# A nanobody against a bacterial Sel1 repeat protein

The starting design is a 126-residue nanobody that rests mainly its CDR3 loop against the helices of a bacterial Sel1 repeat family protein, possibly one domain of it.

Target sequence: MDAEVRQLMEQASRGHPASQRELAARFFYGRGVERSVAEATGWLVLAALGGDEGAKHLLRQLCTRNMLNIPLPRRALD

Starting binder: QVQLQESGGGLVQAGGSLRLSCAASGNISSIKTMGWYRQAPGKERELVASINSRGFTGYADSVKGRFTISRDNAKNTVYLQMNSLKPEDTAVYYCAASEYLSGFFGVSSRSLFSYWGQGTQVTVSS

Co-folded model of the target and the binder:
């Protein structure tokens, strides 16, 4: 795991929605961490629940394209 | 430093139940996620369940509906209630802890766990 991802993990753990969305992208593409769509989706949900509109938009797109295998909380799609 | 001590493993008949405990001690204020991994002979260590400091939980598909992870914050202890046990659940169960918060679904890569217990054997007979 590279140093940038470690800092993103720390920021995301503190509840920073933009950092959570960026961390989700790192897991989705496997950049600096082992690729994991499940981890990516989990972070994206937290970002959305924290009010990040970009994360909400991405979740809606993933749902529309039927790319998620995990049920989402409804508030994350608002 | 964080030390993890598992207990509660043993031999049980299929359909039975066991409750595993993992007590954390040391510099535990840095720990954000705790979980259970298991390793059967000849197989890779796999995540079974995790719980983070915000109460989000995650489960492997093979144990959903049968296993429940919980945490007693006052005792710094994490539990794994294992019901409807199957012979396929036979493995060494390891407690693990991470200084990183897991996401909403509780999934965390094994490499993010810095602290591991010694393991406790669970054997489910048919």
């Amino acid at each position: 795991m590279d140093a940038e991802v470690r800092q993103l993990m720390e920021q995301a753990s503190r509840g920073h929605p933009a950092s959570q969305r960026e961390l989700a992208a790192r897991f989705f593409y496997g950049r600096g961490v082992e690729r994991s769509v499940a981890e990516a989706t989990g972070w994206l949900v937290l970002a959305a629940l924290g009010g990040d509109e970009g994360a909400k938009h991405l979740l809606r797109q993933l749902c529309t394209r039927n790319m998620l295998n995990i049920p989402l909380p409804r508030r994350a799609l608002d | 430093q964080v030390q993890l001590q598992e207990s509660g493993g043993g031999l049980v008949q299929a359909g039975g139940s066991l409750r595993l405990s993992c007590a954390a001690s040391g510099n535990i204020s840095s720990i954000k996620t705790m979980g259970w991994y298991r390793q059967a002979p000849g197989k890779e260590r796999e995540l079974v369940a995790s719980i983070n400091s915000r109460g989000f939980t995650g489960y492997a598909d093979s144990v959903k509906g049968r296993f429940t992870i919980s945490r007693d914050n006052a005792k710094n202890t994490v539990y794994l209630q294992m019901n409807s046990l199957k012979p396929e659940d036979t493995a060494v169960y390891y407690c693990a802890a991470s200084e990183y918060l897991s996401g909403f679904f509780g999934v965390s890569s094994r490499s993010l766990f810095s602290y591991w217990g010694q393991g406790t054997q669970v054997t489910v007979s048919s």

Numbering runs sequentially along each chain. Binder Phe104 and Phe105 cover a largely nonpolar patch around target Gly42 and Val45, while binder Phe56, in CDR2, meets target Leu46. Binder Tyr100 and Leu112 lie against target Met9, binder Leu101 against target Ser13, and binder Val107 against target Glu39.

All structures and outcomes here are computed, not measured. Each round makes substitutions in the binder and is compared with the baseline, the best design so far.

## The CDR3 loop across the helices

Round 1. For binding to the target, is glycine 103 to glutamate with valine 107 to glutamine an upgrade or a downgrade?

Prediction: A large downgrade. Binder Gly103 grazes target Gly42, Trp43 and Leu46, and binder Val107 rests on target Glu39; the variant has no reliable pose. Glutamate may crowd the helix, though either substitution could be responsible.

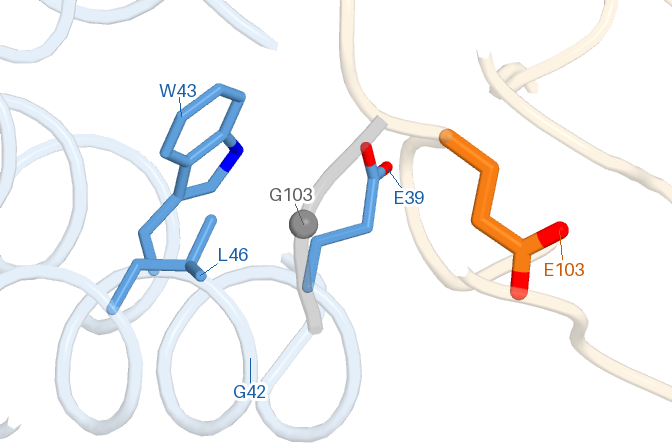
Glycine 103 to glutamate, overlaid on the baseline pose, with the old residue gray, the new orange, and target Glu39, Gly42, Trp43 and Leu46 blue. These views use one predicted model apiece and draw its polar contacts as dashes; a bond that most other predictions lack is treated as absent in the text.

Round 2. If built, would a variant with glycine 103 to proline and phenylalanine 105 to tryptophan beat the baseline?

Prediction: Probably not; it would fall short. Binder Phe105 fits against target Thr41, Gly42, Val45, Ile70 and Leu72, whereas the variant cannot be placed with confidence. Proline may constrain the loop, or tryptophan may be too bulky.

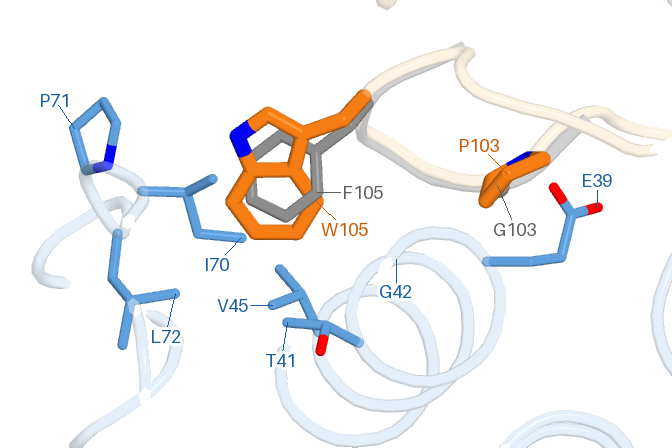
Glycine 103 to proline and phenylalanine 105 to tryptophan, near target Gly42, Val45 and Ile70.

Round 3. How would you rate leucine 101 to glutamine for binding?

Prediction: Beneficial, most likely, and Gln101 joins the baseline. Both residues lie against target Ser13 and hydrogen-bond to it through their backbone, so the contacts do not explain the gain. A polar amide may suit the serine's surroundings better.

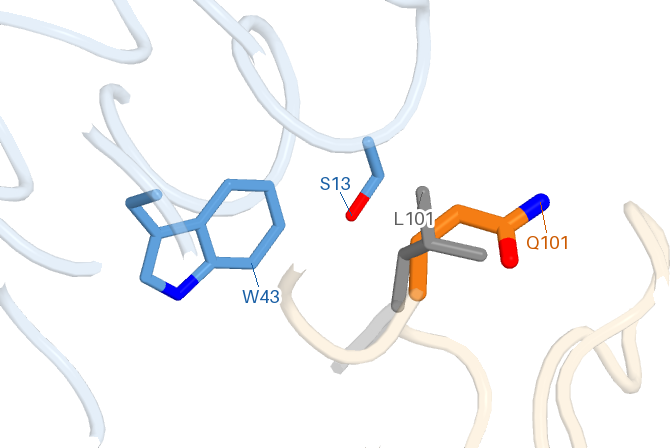
Leucine 101 to glutamine, beside target Ser13 and Trp43.

Round 4. Compared with the baseline, does phenylalanine 105 to tyrosine improve binding?

Prediction: Yes, binding improves, and Tyr105 is carried forward. The ring stays against target Thr41, Gly42, Val45 and Ile70, trading contact with target Leu72 for a hydrogen bond to the backbone of target Pro71. The added hydroxyl plausibly helps in this version of the binder.

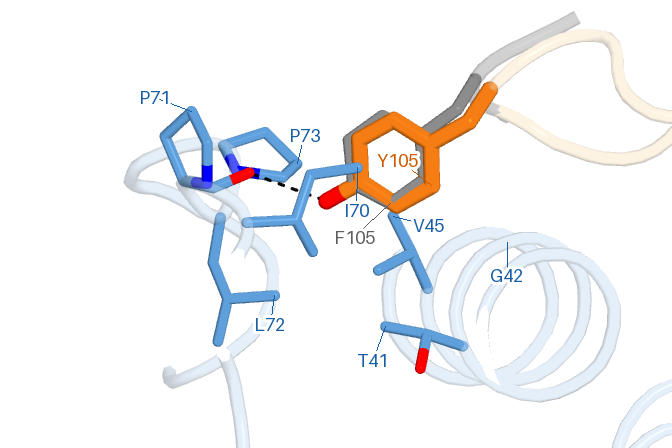
Phenylalanine 105 to tyrosine, among target Val45, Ile70, Pro71 and Leu72.

Round 5. Is glutamine 101 to alanine an upgrade or a downgrade?

Prediction: A downgrade, so Gln101 stays. Alanine keeps both the packing and the backbone hydrogen bond with target Ser13, but binder Phe56 loses its packing against target Leu46. Shortening the side chain may subtly change how the nanobody sits.

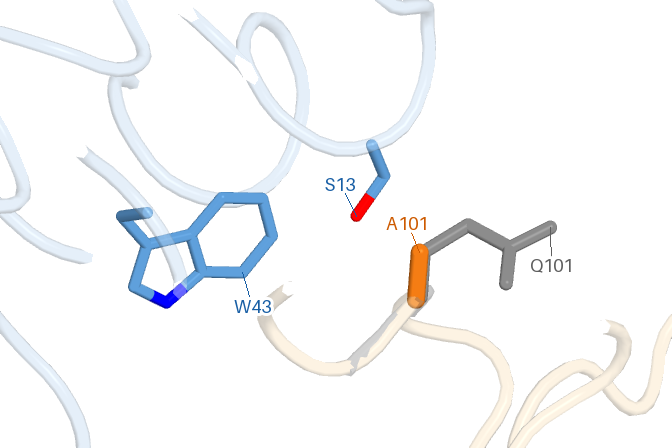
Glutamine 101 to alanine, beside target Ser13 and Trp43.

## The nonpolar patch and its flanks

Round 6. Would phenylalanine 56 to leucine, together with serine 108 to histidine, beat the baseline?

Prediction: Most likely, yes, and both enter the baseline. Binder Leu56 only brushes target Leu46, where phenylalanine packs closely. Binder His108 gives up serine's backbone hydrogen bond to target Glu39 and just skims that residue and target Met9.

Meanwhile, binder Val107 gains contact with target Ala38, and binder Ser109 gains a hydrogen bond to target Glu39. The benefit may come from the loop resettling, but neither substitution can take the credit alone.

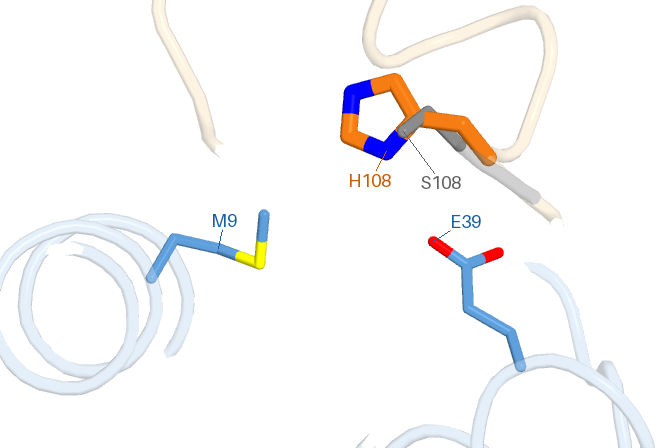
Serine 108 to histidine, near target Met9 and Glu39.

Round 7. How does phenylalanine 104 to leucine rate for binding?

Prediction: Very harmful, most likely. Binder Phe104 spans target Gly42, Val45, Leu46, Leu49 and Pro73, and shares a backbone-to-backbone hydrogen bond with that glycine. The variant finds no dependable pose. Leucine is also hydrophobic, so the ring's breadth and flatness probably matter.

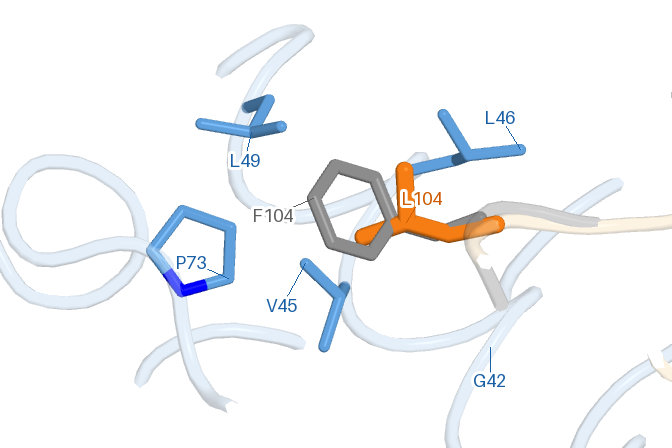
Phenylalanine 104 to leucine, among target Gly42, Val45, Leu46, Leu49 and Pro73.

Round 8. Does serine 102 to lysine improve binding over the baseline?

Prediction: No, binding declines sharply. Binder Ser102 lightly touches target Trp43 and Leu46, and with lysine the placement becomes uncertain. A long, charged side chain may have no room beside these hydrophobic residues.

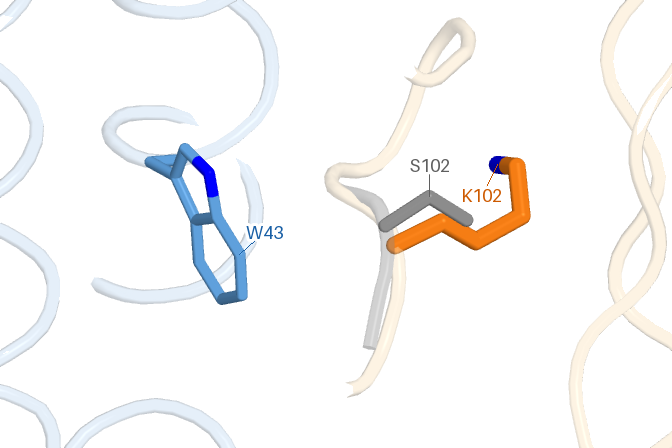
Serine 102 to lysine, next to target Trp43.

Round 9. Is arginine 54 to leucine with tyrosine 100 to aspartate an upgrade or a downgrade?

Prediction: A large downgrade. Binder Arg54 hydrogen-bonds to the backbone of target Ser13, and binder Tyr100 lies against target Met1, Arg6 and Met9. No trustworthy pose emerges for the variant. Leucine's side chain cannot hydrogen-bond and aspartate offers little packing surface, so either could contribute.

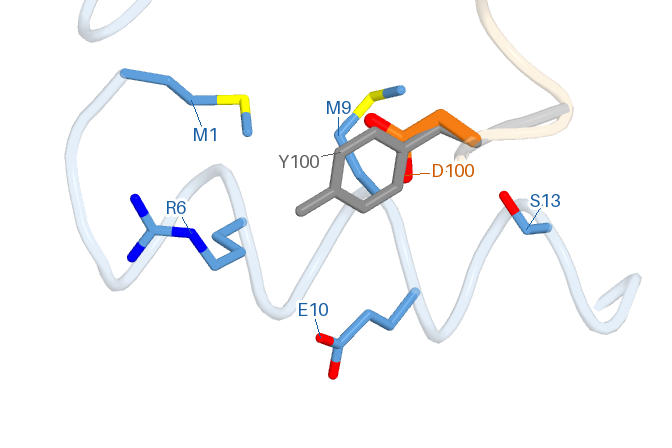
Tyrosine 100 to aspartate, overlaid on the baseline pose near target Met1, Arg6 and Met9.

Round 10. Would returning tyrosine 105 to phenylalanine beat the baseline?

Prediction: Probably not; they would be even, and Tyr105 stays. The hydrogen bond to target Pro71 goes, and contact with target Leu72 returns. Tyrosine's advantage in round 4 therefore seems to depend on the rest of the binder, which has since changed.

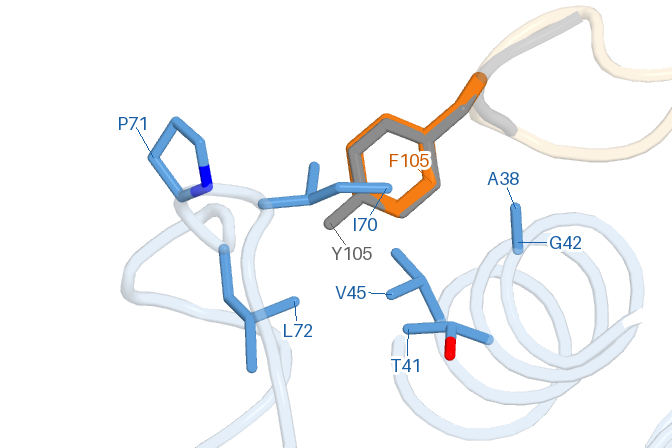
Tyrosine 105 to phenylalanine, among target Val45, Ile70, Pro71 and Leu72.

Round 11. How would you rate phenylalanine 104 to leucine combined with valine 107 to isoleucine?

Prediction: Very harmful, most likely. Binder Leu104 loses target Leu49 and the backbone hydrogen bond to target Gly42. Binder Gln101 loses its hydrogen bond to target Ser13, and binder Tyr105 slips off target Thr41 and Gly42. New contacts, including binder Ile107 with target Ile70, do not compensate. Round 7 points to Leu104 as the likely cause.

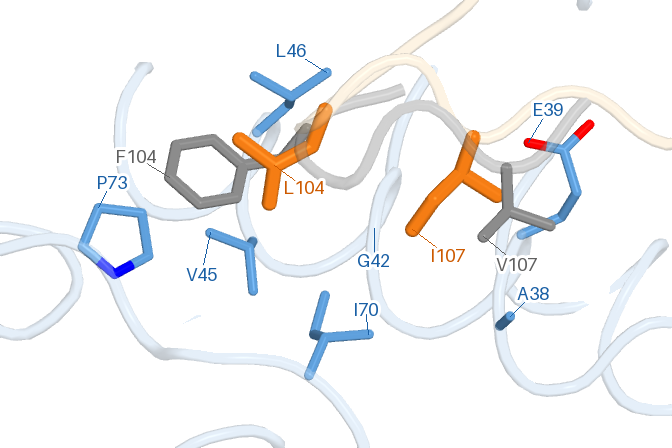
Phenylalanine 104 to leucine and valine 107 to isoleucine, near target Ala38, Gly42, Val45 and Ile70.

Round 12. Compared with the baseline, does tyrosine 105 to isoleucine improve binding?

Prediction: No, binding falls steeply. Binder Tyr105 bridges the target's helix at Thr41 and its loop at Pro71, while the variant has no convincing placement. A shorter, branched side chain probably cannot cover that stretch as an aromatic ring does.

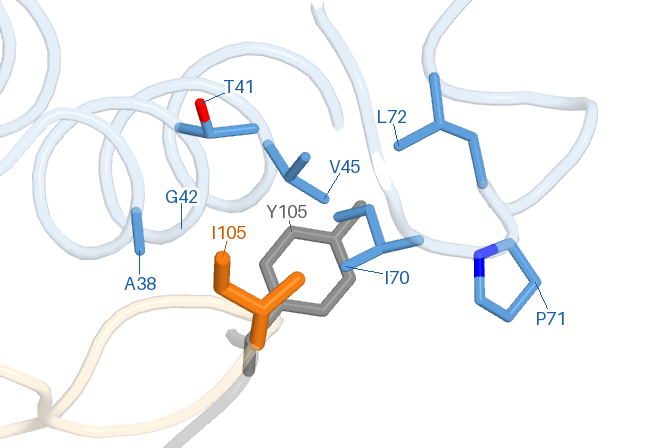
Tyrosine 105 to isoleucine, among target Thr41, Val45, Ile70 and Pro71.

Round 13. Is valine 107 to isoleucine alone an upgrade or a downgrade?

Prediction: Neither; a sideways move, so Val107 remains. Both side chains rest on target Ala38 and Glu39. The extra carbon appears tolerated, which supports attributing the loss in round 11 to binder Leu104.

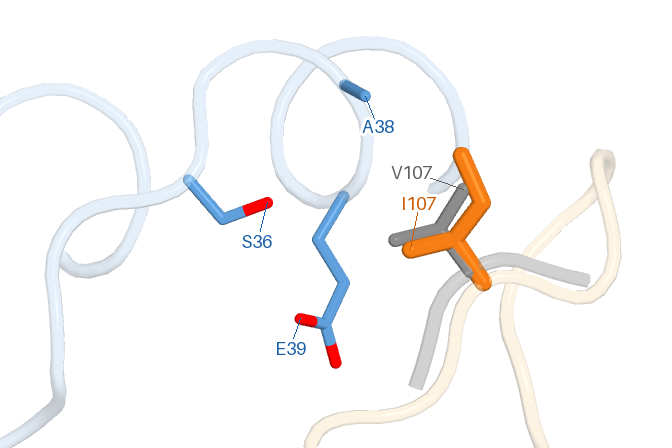
Valine 107 to isoleucine, beside target Ser36, Ala38 and Glu39.

## The helix face around target Gly42 and Trp43

Round 14. If built, would the glycine 103 to aspartate variant beat the baseline?

Prediction: Probably not; it would fall far short. Glycine's light contact with target Gly42, Trp43 and Leu46 gives way to an uncertain pose. This position may need glycine's small size or backbone freedom, a reading that also fits rounds 1 and 2.

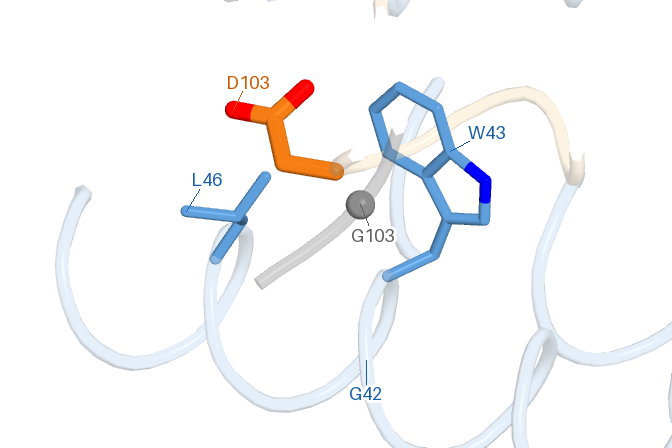
Glycine 103 to aspartate, overlaid on the baseline pose beside target Gly42, Trp43 and Leu46.

Round 15. How does serine 102 to tyrosine rate for binding?

Prediction: Very harmful, most likely. Serine just reaches target Trp43 and Leu46, and the tyrosine variant cannot be reliably positioned. Since neutral tyrosine and charged lysine both fare badly, bulk is a likelier explanation than charge.

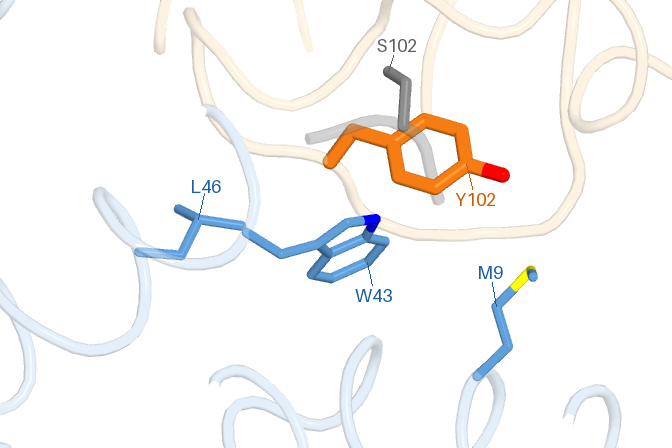
Serine 102 to tyrosine, near target Met9, Trp43 and Leu46.

Round 16. Does phenylalanine 104 to aspartate improve binding over the baseline?

Prediction: No, binding declines greatly. The ring covering target Val45, Leu46, Leu49 and Pro73 is gone, and no credible pose remains. Aspartate is probably too small for this patch, and burying its charge there would be costly.

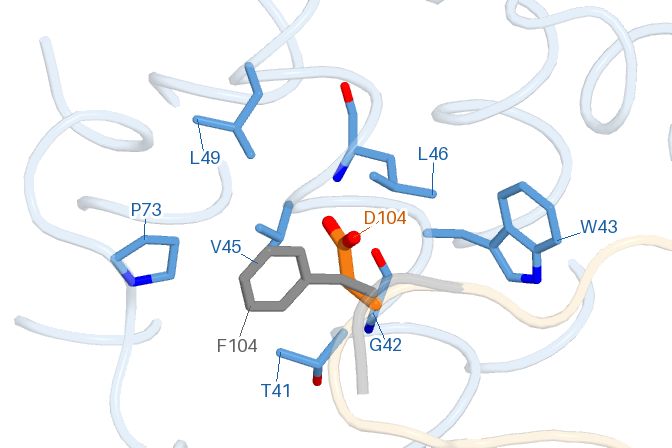
Phenylalanine 104 to aspartate, overlaid on the baseline pose among target Val45, Leu46, Leu49 and Pro73.

Round 17. Is glycine 103 to aspartate with tyrosine 105 to isoleucine an upgrade or a downgrade?

Prediction: A large downgrade. Both original residues meet the helix at target Gly42, but the variant's contacts cannot be trusted. Each substitution is damaging alone, and neither rescues the other.

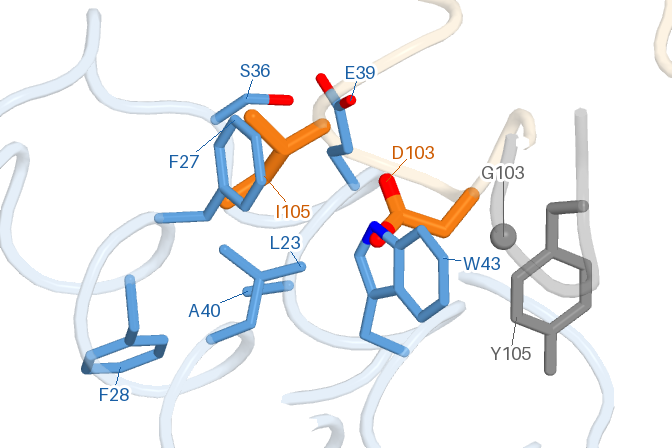
Glycine 103 to aspartate and tyrosine 105 to isoleucine, overlaid on the baseline pose with target Phe27, Glu39 and Trp43.

## The polar contacts at target Glu39 and Ser13

Round 18. Would serine 109 to histidine beat the baseline at binding?

Prediction: Probably not; it would fall far short. Binder Ser109 hydrogen-bonds to target Glu39 through both backbone and side chain. Histidine instead lies against target Met1, Met9 and Phe27. That packing apparently cannot replace a small donor fitted closely to the carboxylate.

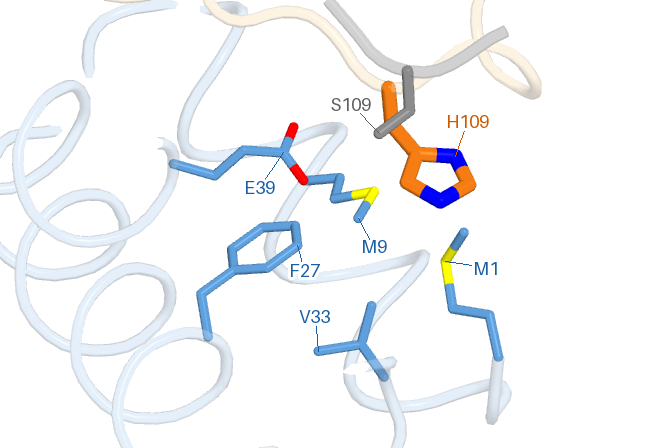
Serine 109 to histidine, with the baseline binder overlaid on the new pose near target Met1, Met9, Phe27 and Glu39.

Round 19. How would you rate arginine 54 to tyrosine?

Prediction: Neutral, most likely, so Arg54 stays. Tyrosine loses the hydrogen bond to the backbone of target Ser13 and only grazes target Ser13 and Arg14. That bond seems dispensable. This casts suspicion on binder Asp100 in round 9, although binder Leu54 is never tested alone.

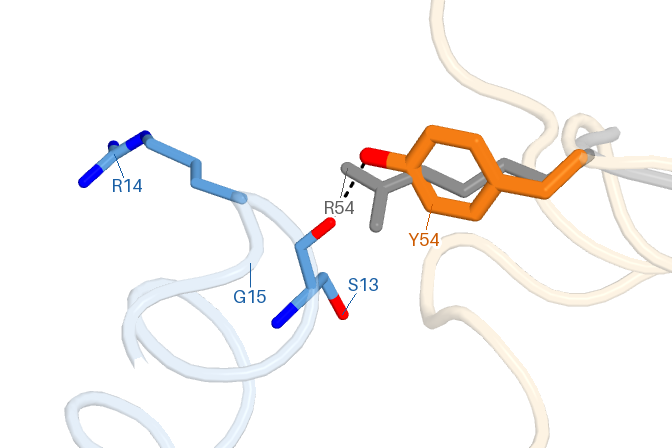
Arginine 54 to tyrosine, beside target Ser13, Arg14 and Gly15.

## The whole interface

The best design is the baseline set in round 6, carrying phenylalanine 56 to leucine, leucine 101 to glutamine, phenylalanine 105 to tyrosine and serine 108 to histidine. It is predicted to bind far better than the start, with a confidently modelled interface.

Final binder: QVQLQESGGGLVQAGGSLRLSCAASGNISSIKTMGWYRQAPGKERELVASINSRGLTGYADSVKGRFTISRDNAKNTVYLQMNSLKPEDTAVYYCAASEYQSGFYGVHSRSLFSYWGQGTQVTVSS

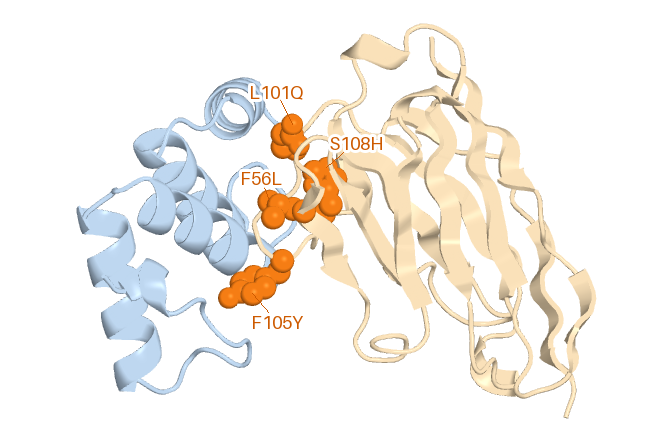
The final complex, with the target pale blue, the binder pale orange and the side chains that differ from the start as orange spheres.

The predictions favor a binder built around two aromatic rings: phenylalanine at 104 over target Val45, Leu46 and Leu49, and tyrosine or phenylalanine at 105 reaching target Ile70. Just before them, they favor the small binder residues Ser102 and Gly103, even though these hardly touch the target.

On the flanks, they favor binder Ser109 bonded to target Glu39, and glutamine over leucine or alanine at binder position 101. Binder Tyr100 and Leu112 cover target Met1 and Met9, though neither is tested alone, and binder Leu56 and His108 are supported only as a pair. The binder tolerates isoleucine at 107 and tyrosine at 54.

The predictions argue against bulk at binder position 102, replacing glycine at 103, nonaromatic side chains at 104 or 105, and histidine at 109.